Biochemist: The target is a cupin type-2 domain-containing protein from Anaeramoeba flamelloides.

Target sequence: MSITKTLFIKSNHNGGEHSCFSQNTSSIGTSNVLLIEHSVGQVVDNHAHDEWHMIFIRSGKIQFTVLETEYNAEPGDTLVIPPNTKHSFKVLGEKPCHTLCLTINK

Starting minibinder: ENFNVSTKSIAYFIATHLFDFKDDRLRILDVEEREEEDEDGRRLIFRIRLRYYDEDKGEVEEYELIAIFDIEDDELSLELEYRDR

Predicted starting complex, target first:
């Protein structure tokens, strides 16, 4: 599967909820794995970076806006954002959102 | 004390999100991850061995998952394979 634009993979089942402990960073070569807890009500303004982001939703709900398209992500869903692609997000509902993000330098 | 939480976590998310295994029925047995770079480009390779309980059969099955992320200038290619063991 070749990915040159935003890719959203909807789960055919809800993944189980899994608490992430805290933000943590580790590396696989030049790529990074981030375990992130996004607080209830967190909003991050539109931005871009020079990395691929592959985002796995484990718990909670989050709305990403990527180039004016909204993606409502739930546990089990995957979102891939290409480098230099403007995006924002906001955590939905009354629970934190926990993600794993694989960042890949181009 | 870095029990490779990130390694098992990324393997777990690959299995559940990309290979669509149900998370309450799987156990990660082994993970090998590496980055390779050569003249043809750069890639991340995950080899994941897991055990999965098939409730319909009442059997435990083992799978080897291979996920390859080929990284090019403006393209990310994803190759997913699995094998019964």
């Amino acid at each position: 599967m070749s990915i040159t634009k935003t890719l959203f993979i909807k789960s055919n089942h809800n993944g189980g909820e899994h608490s992430c402990f805290s933000q943590n960073t580790s590396s696989i070569g030049t790529s990074n794995v981030l375990l992130i807890e996004h607080s209830v009500g967190q909003v991050v303004d539109n931005h871009a970076h020079d990395e691929w982001h592959m985002i796995f939703i484990r718990s909670g709900k989050i709305q990403f806006t990527v180039l004016e398209t909204e993606y409502n992500a739930e546990p089990g869903d995957t979102l891939v954002i290409p480098p230099n692609t403007k995006h924002s997000f906001k955590v939905l509902g009354e629970k934190p959102c926990h993600t794993l993000c694989l960042t890949i330098n181009k | 004390e870095n029990f490779n939480v990130s390694t098992k976590s990324i393997a777990y998310f690959i299995a559940t999100h990309l290979f669509d295994f149900k998370d309450d029925r799987l156990r990660i047995l082994d993970v090998e991850e590496r980055e390779e770079e050569d003249e043809d480009g750069r890639r991340l390779i995950f080899r994941i061995r897991l055990r999965y309980y098939d409730e319909d059969k009442g059997e435990v099955e083992e799978y080897e998952l291979i996920a390859i992320f080929d990284i090019e200038d403006d393209e990310l290619s994803l190759e997913l394979e699995y094998r019964d063991r």

All structures and binding effects here are computed predictions, not measurements.

What happens in the first step, with R42H and L76K?

Structural biologist: Binder Arg42 hydrogen-bonds to the backbone of target Asn105, while binder Leu76 pairs backbones with target Ile3 and rests against Trp52 and Ile104. The edits are predicted to be very harmful, and no reliable complex emerges. Placing charged lysine among hydrophobic groups may be costly, though neither edit is tested alone.

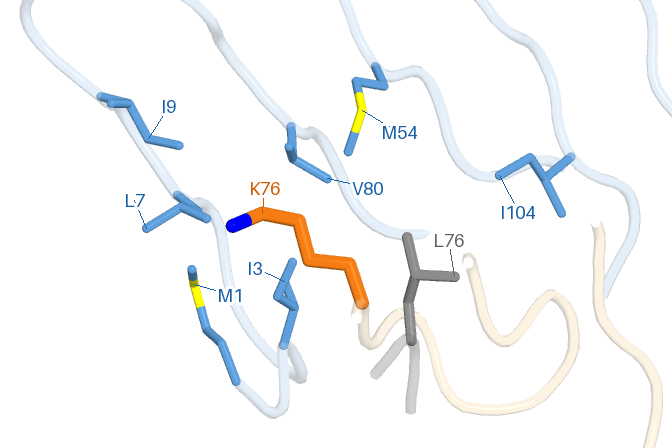
L76K overlaid on the earlier pose near target Ile3 and Ile104, with the old side chain gray, the new one orange and target residues blue. Only one of the repeated predictions is pictured each time, with dashes for its possible hydrogen bonds; the description keeps to bonds found in a majority of the models.

Biochemist: What about S6N, F13D and H17N in the binder's helix?

Structural biologist: Ser6 hydrogen-bonds to target Ser26, Phe13 meets target Phe56, Arg58 and Leu100, and His17 touches target Phe56 and Gly76 while bonding to Ile57's backbone. This combination is predicted to be beneficial and becomes the best design so far. Asn6 only grazes target Leu35, but Asp13 forms a salt bridge with target Arg58, and Asn17 hydrogen-bonds to target Thr78 and the Gly76 and Asp77 backbones. Both still touch target Phe56. Better polar pairing plausibly explains the shared gain.

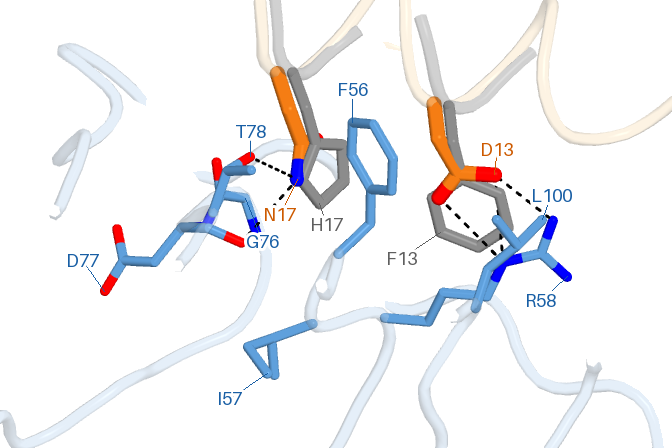
H17N and F13D beside target Phe56, Arg58, Gly76, Asp77 and Thr78.

Biochemist: From there, how do D13P, N17V and L18R fare?

Structural biologist: Asp13 and Asn17 supply those new polar links, and Leu18 leans on target Phe56. The prediction is strongly deleterious, with the binder's placement uncertain. Proline may distort the helix, and valine cannot reproduce asparagine's side-chain hydrogen bonds.

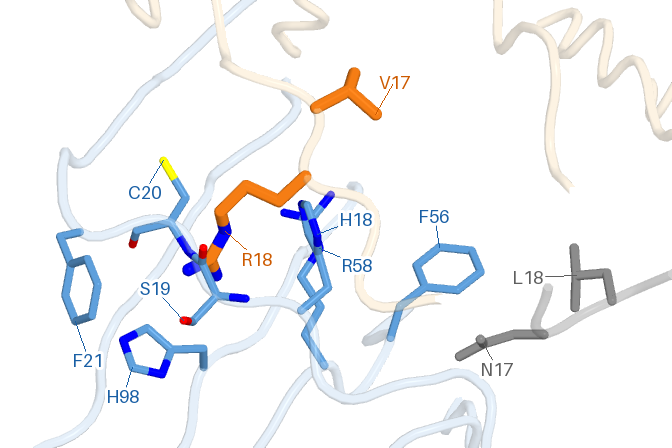
N17V and L18R overlaid on the earlier pose near target Phe56 and Arg58.

Biochemist: And S9D, R42F and E75T?

Structural biologist: Ser9 hydrogen-bonds to target Arg58, Arg42 to target Asn105's backbone, and Glu75 to target Ser2. These edits are predicted to be harmful. Asp9 bonds to target Arg58 through its backbone, Phe42 meets target Ile104 and Lys106, and Thr75 touches target Ser2 and Thr4. Losing the hydrogen bonds from binder positions 42 and 75 may outweigh the added packing.

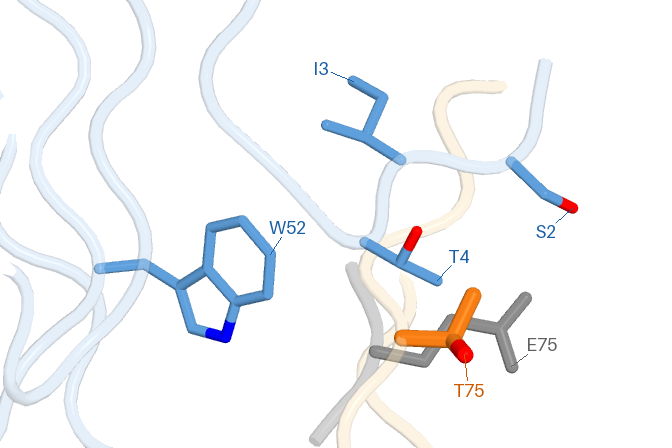
E75T beside target Ser2 and Thr4.

Biochemist: What do N17Y and F21A do?

Structural biologist: Asn17 bonds to target Gly76, Asp77 and Thr78, whereas Phe21 just brushes target His13. The pair is predicted to be highly deleterious and gives no dependable binding geometry. Tyrosine may be too large for the asparagine's site.

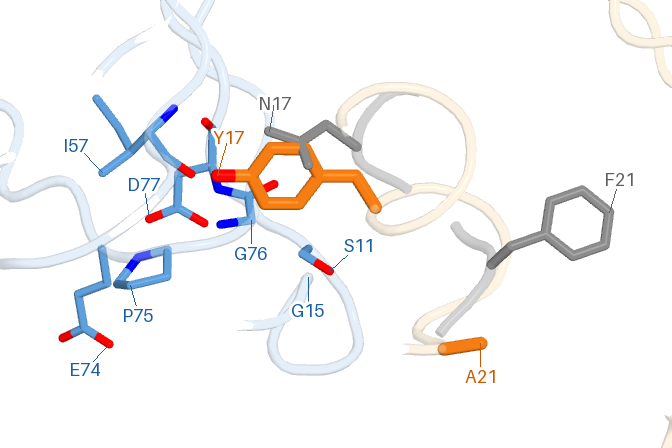
N17Y and F21A overlaid on the earlier pose near target Ser11, Gly76 and Asp77.

Biochemist: How about S9I, D23H and E35L?

Structural biologist: Ser9 bonds to target Arg58, Asp23 touches target Gly16, and Glu35 hydrogen-bonds to target Thr30's side chain and backbone. A harmful effect is predicted. Ile9 now meets target Leu35 and His23 reaches target Glu17 and His18, but Leu35 of the binder retains only target Gly29. The missing bonds to Thr30 are a plausible cost.

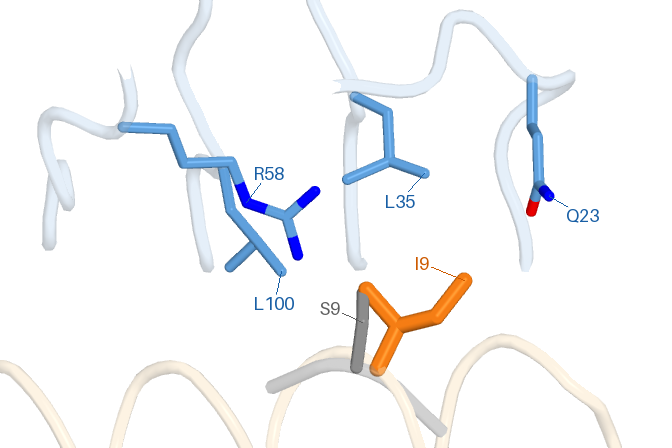
S9I among target Leu35, Arg58 and Leu100.

Biochemist: What follows from D13S, E33F and I71M?

Structural biologist: Asp13 pairs with target Arg58, Glu33 lies against target Ile28, and Ile71 contacts target Ile104 and Lys106. This step is predicted to be severely harmful, leaving the complex poorly defined. Serine cannot keep the salt bridge, and the other replacements may fit badly.

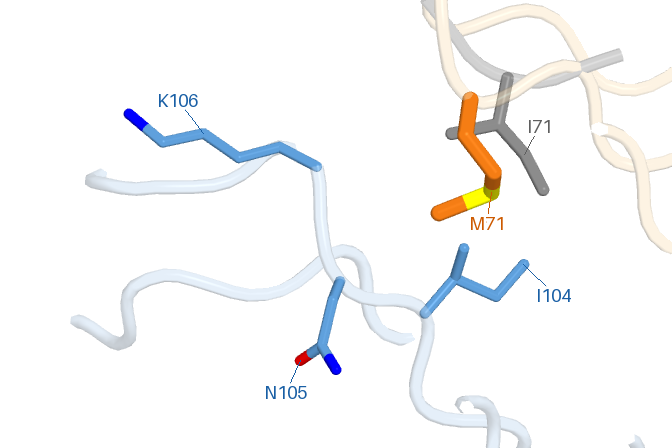
I71M overlaid on the earlier pose near target Ile104 and Lys106.

Biochemist: And F3N with I10V?

Structural biologist: Phe3 has no consistent target partner, while Ile10 nestles against target Val33, Leu100 and Leu102. The edits are predicted to be strongly deleterious, with no trustworthy pose. Valine may underfill that hydrophobic patch, although an effect of replacing Phe3 cannot be excluded.

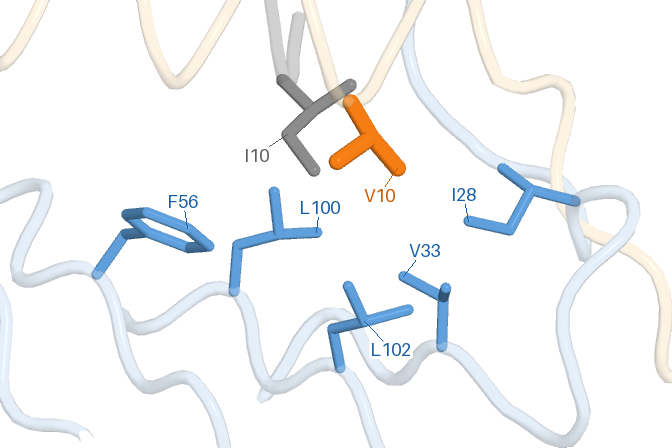
I10V near target Val33, Leu100 and Leu102.

Biochemist: What about F21Y, L76I and S77L?

Structural biologist: Phe21 skims target His13, Leu76 pairs with target Ile3 and touches Trp52, and Ser77 grazes target Met1 and Ser2. Together they are predicted to be very harmful to replace this way. The binder cannot be placed reliably, perhaps because altered side-chain shapes upset its strand pairing with the target.

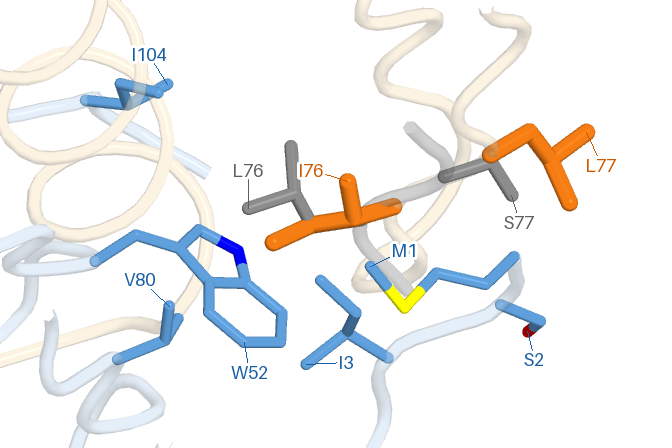
L76I and S77L overlaid on the earlier pose near target Ser2, Ile3 and Trp52.

Biochemist: How do E1S, N2L and E33V compare?

Structural biologist: Glu1 and Asn2 lack stable target contacts, and Glu33 touches target Ile28. The result is predicted to be neutral, so the step 2 design stays. Leu2 reaches target Asn24, and Val33 of the binder keeps target Ile28, suggesting that this contact needs no charge.

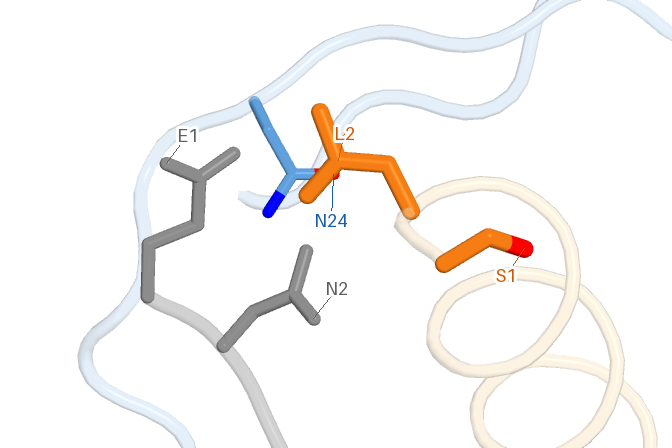
N2L and E1S near target Asn24, with the old binder overlaid on the new pose.

Biochemist: What happens with S9A and I71V?

Structural biologist: Ser9 bonds to target Arg58, and Ile71 sits against target Ile104 and Lys106. These edits are predicted to be helpful, and both enter the best design so far. Ala9 meets target Leu35, Val71 adds target Trp52 to its partners, and binder Leu78 gains target Ile3 and Met54. Smaller side chains may let the surfaces settle together, though their separate contributions are unknown.

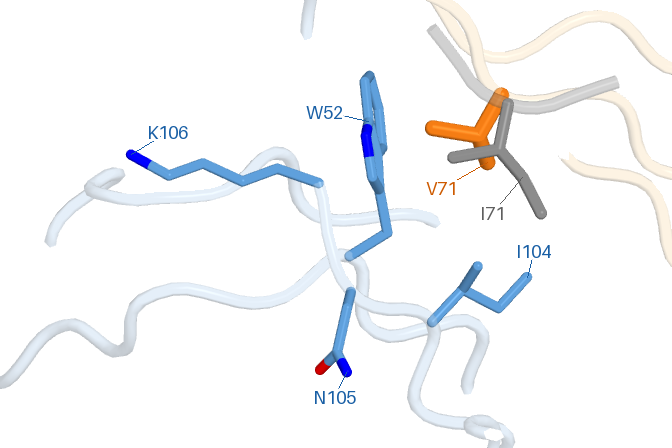
I71V among target Trp52, Ile104 and Lys106.

Biochemist: On that design, what do I10A and L18F do?

Structural biologist: Ile10 covers target Val33, Leu100 and Leu102, and Leu18 touches target Phe56 and Thr78. A large deleterious effect is predicted, without a credible bound arrangement. Alanine could leave a cavity, while phenylalanine could crowd its neighbors.

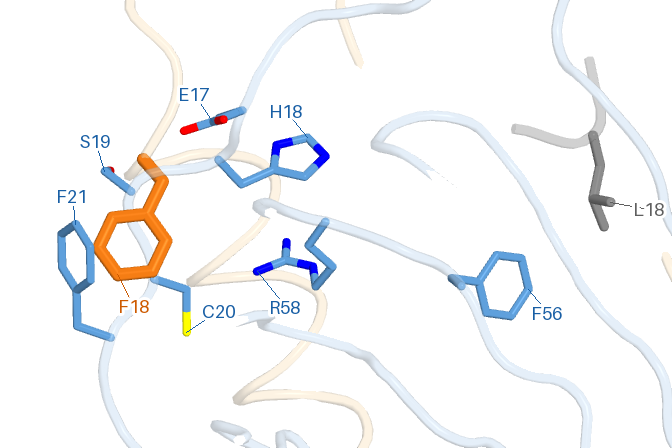
L18F overlaid on the earlier pose near target His18, Phe56 and Arg58.

Biochemist: And T7H, Y12E and E33A?

Structural biologist: Thr7 has no regular target contact, Tyr12 rests on target His18, and Glu33 on target Ile28. This set is predicted to be very harmful, and its contacts remain unresolved. Lost packing at binder positions 12 and 33 is one possible cause.

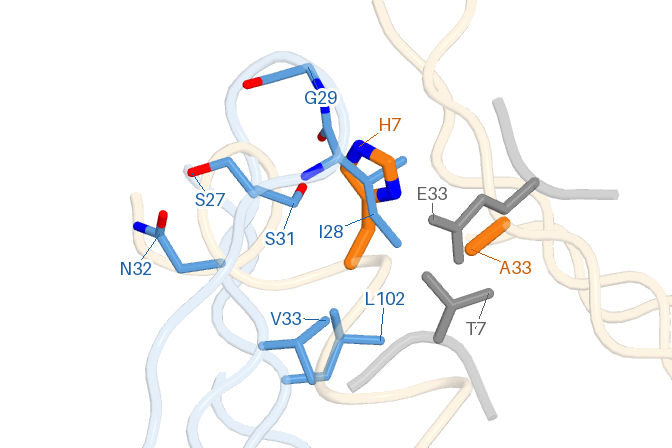
E33A and T7H overlaid on the earlier pose near target Ile28 and Val33.

Biochemist: What about N17I, E75R and L76A?

Structural biologist: Asn17 bonds to target Gly76, Asp77 and Thr78, Glu75 bonds to target Ser2, and Leu76 engages target Ile3 and Trp52. The prediction is severely deleterious, with no convincing complex. Isoleucine lacks the amide and alanine offers little packing, so separate parts of the interface may suffer together.

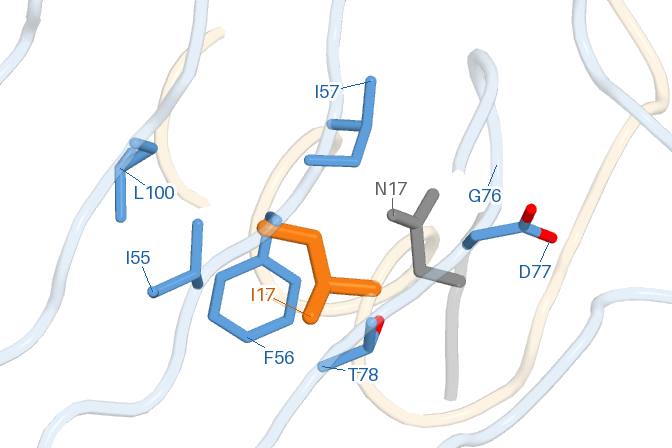
N17I overlaid on the earlier pose near target Gly76, Asp77 and Thr78.

Biochemist: How do A9S, D23E and E35R fare?

Structural biologist: Ala9 touches target Leu35, Asp23 meets target His18, and Glu35 bonds to target Thr30. The step is predicted to be highly harmful. Glu23 gains a hydrogen bond to target His18, but Ser9 scarcely reaches the target and Arg35 only brushes target Thr30. Binder Asn6 also loses bonds to target Asn24 and Ser26, and binder Glu1 approaches the like-charged target Glu37. Lost bonds and repulsion may both contribute.

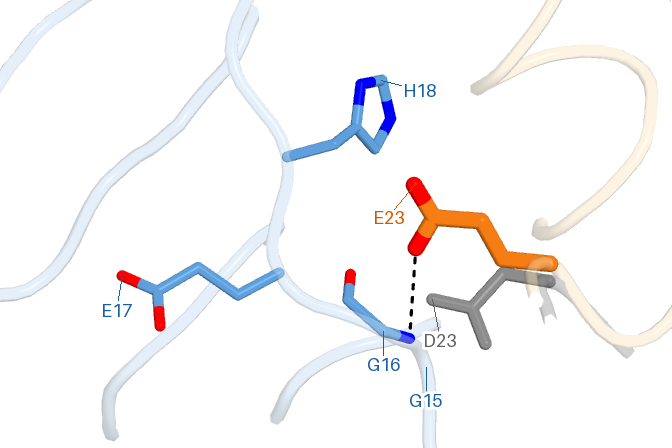
D23E beside target Gly16, Glu17 and His18.

Biochemist: And Y12W with I14V?

Structural biologist: Tyr12 lies against target His18, and Ile14 lightly touches target Phe56. Both edits look conservative, yet together they are predicted to be strongly deleterious. With no reliable pose, the contacts offer no explanation.

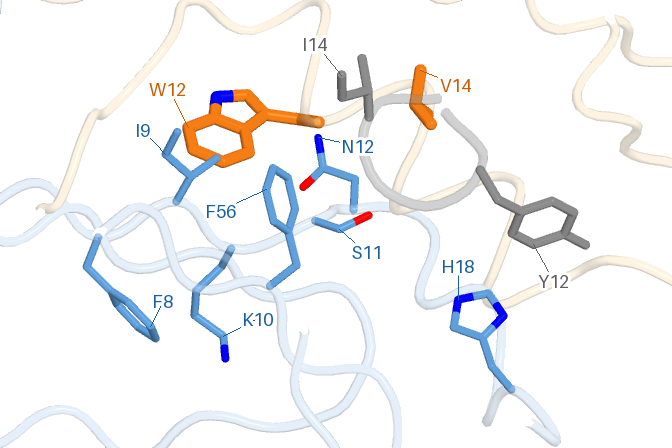
Y12W and I14V overlaid on the earlier pose near target His18 and Phe56.

Biochemist: What do I10T and D23E do?

Structural biologist: Ile10 contacts target Val33, Leu100 and Leu102, and Asp23 touches target His18. The pair is predicted to be harmless, but brings no clear gain and is not kept. Thr10 barely reaches the hydrophobic patch, while Glu23 adds a hydrogen bond to target Gly16's backbone and binder Thr16 bonds to target His13. These gains may offset the lost packing, so isoleucine is apparently not indispensable.

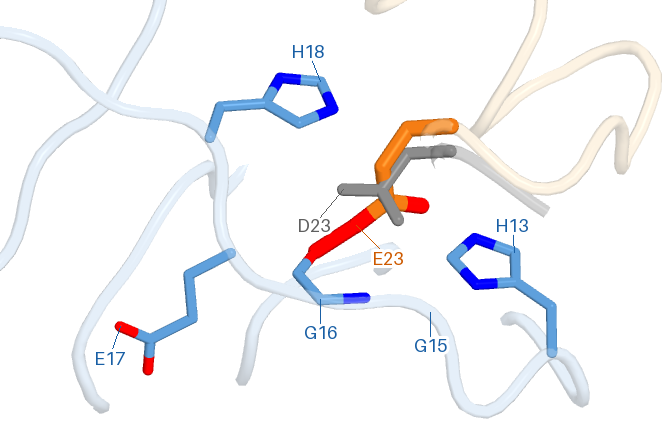
D23E near target His13, Gly16 and His18.

Biochemist: Which design is best overall?

Structural biologist: The step 11 design, carrying S6N, S9A, F13D, H17N and I71V. It is predicted to be far better than the start, with a confidently modelled interface.

Final sequence: ENFNVNTKAIAYDIATNLFDFKDDRLRILDVEEREEEDEDGRRLIFRIRLRYYDEDKGEVEEYELIAIFDVEDDELSLELEYRDR

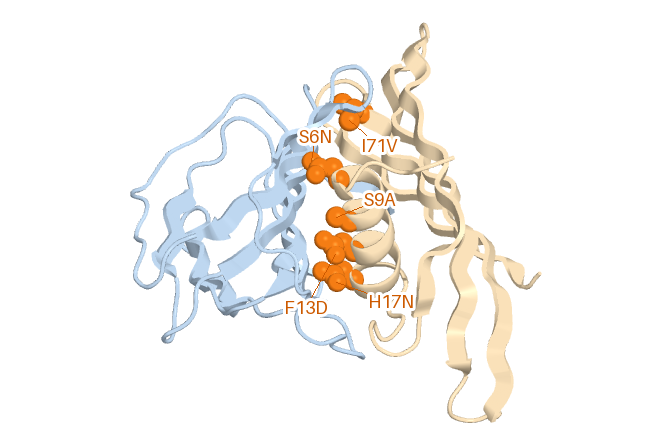
The final complex, with the target pale blue, the binder pale orange and side chains that differ from the start as orange spheres.

Biochemist: What does this target want from a binder?

Structural biologist: The predictions favor a helix that combines polar pairing with hydrophobic packing. Binder Asp13 complements target Arg58, Asn17 bonds to target Gly76 through Thr78, and Asn6 bonds to target Asn24 and Ser26. Between and beside them, nonpolar Ala9, Ile10 and Leu18 of the binder cover target Leu35, Val33, Leu100, Leu102 and Phe56.

On the binder's sheet, they favor hydrogen-bonding side chains at positions 35, 42 and 75, facing target Thr30, Asn105 and Ser2. Binder Leu44, Phe46, Phe69 and compact Val71 cover the hydrophobic surface formed by target Ile28, Trp52, Met54, Leu102 and Ile104, while binder Leu76 and Leu78 pair backbones with the target's first strand.

The predictions disfavor combinations that put proline in the helix, replace binder Asn17 or Leu76, remove the polar links of Asp13 or Glu35, or shrink Ile10 without compensation. Because the edits come in groups, each single-position preference remains an inference.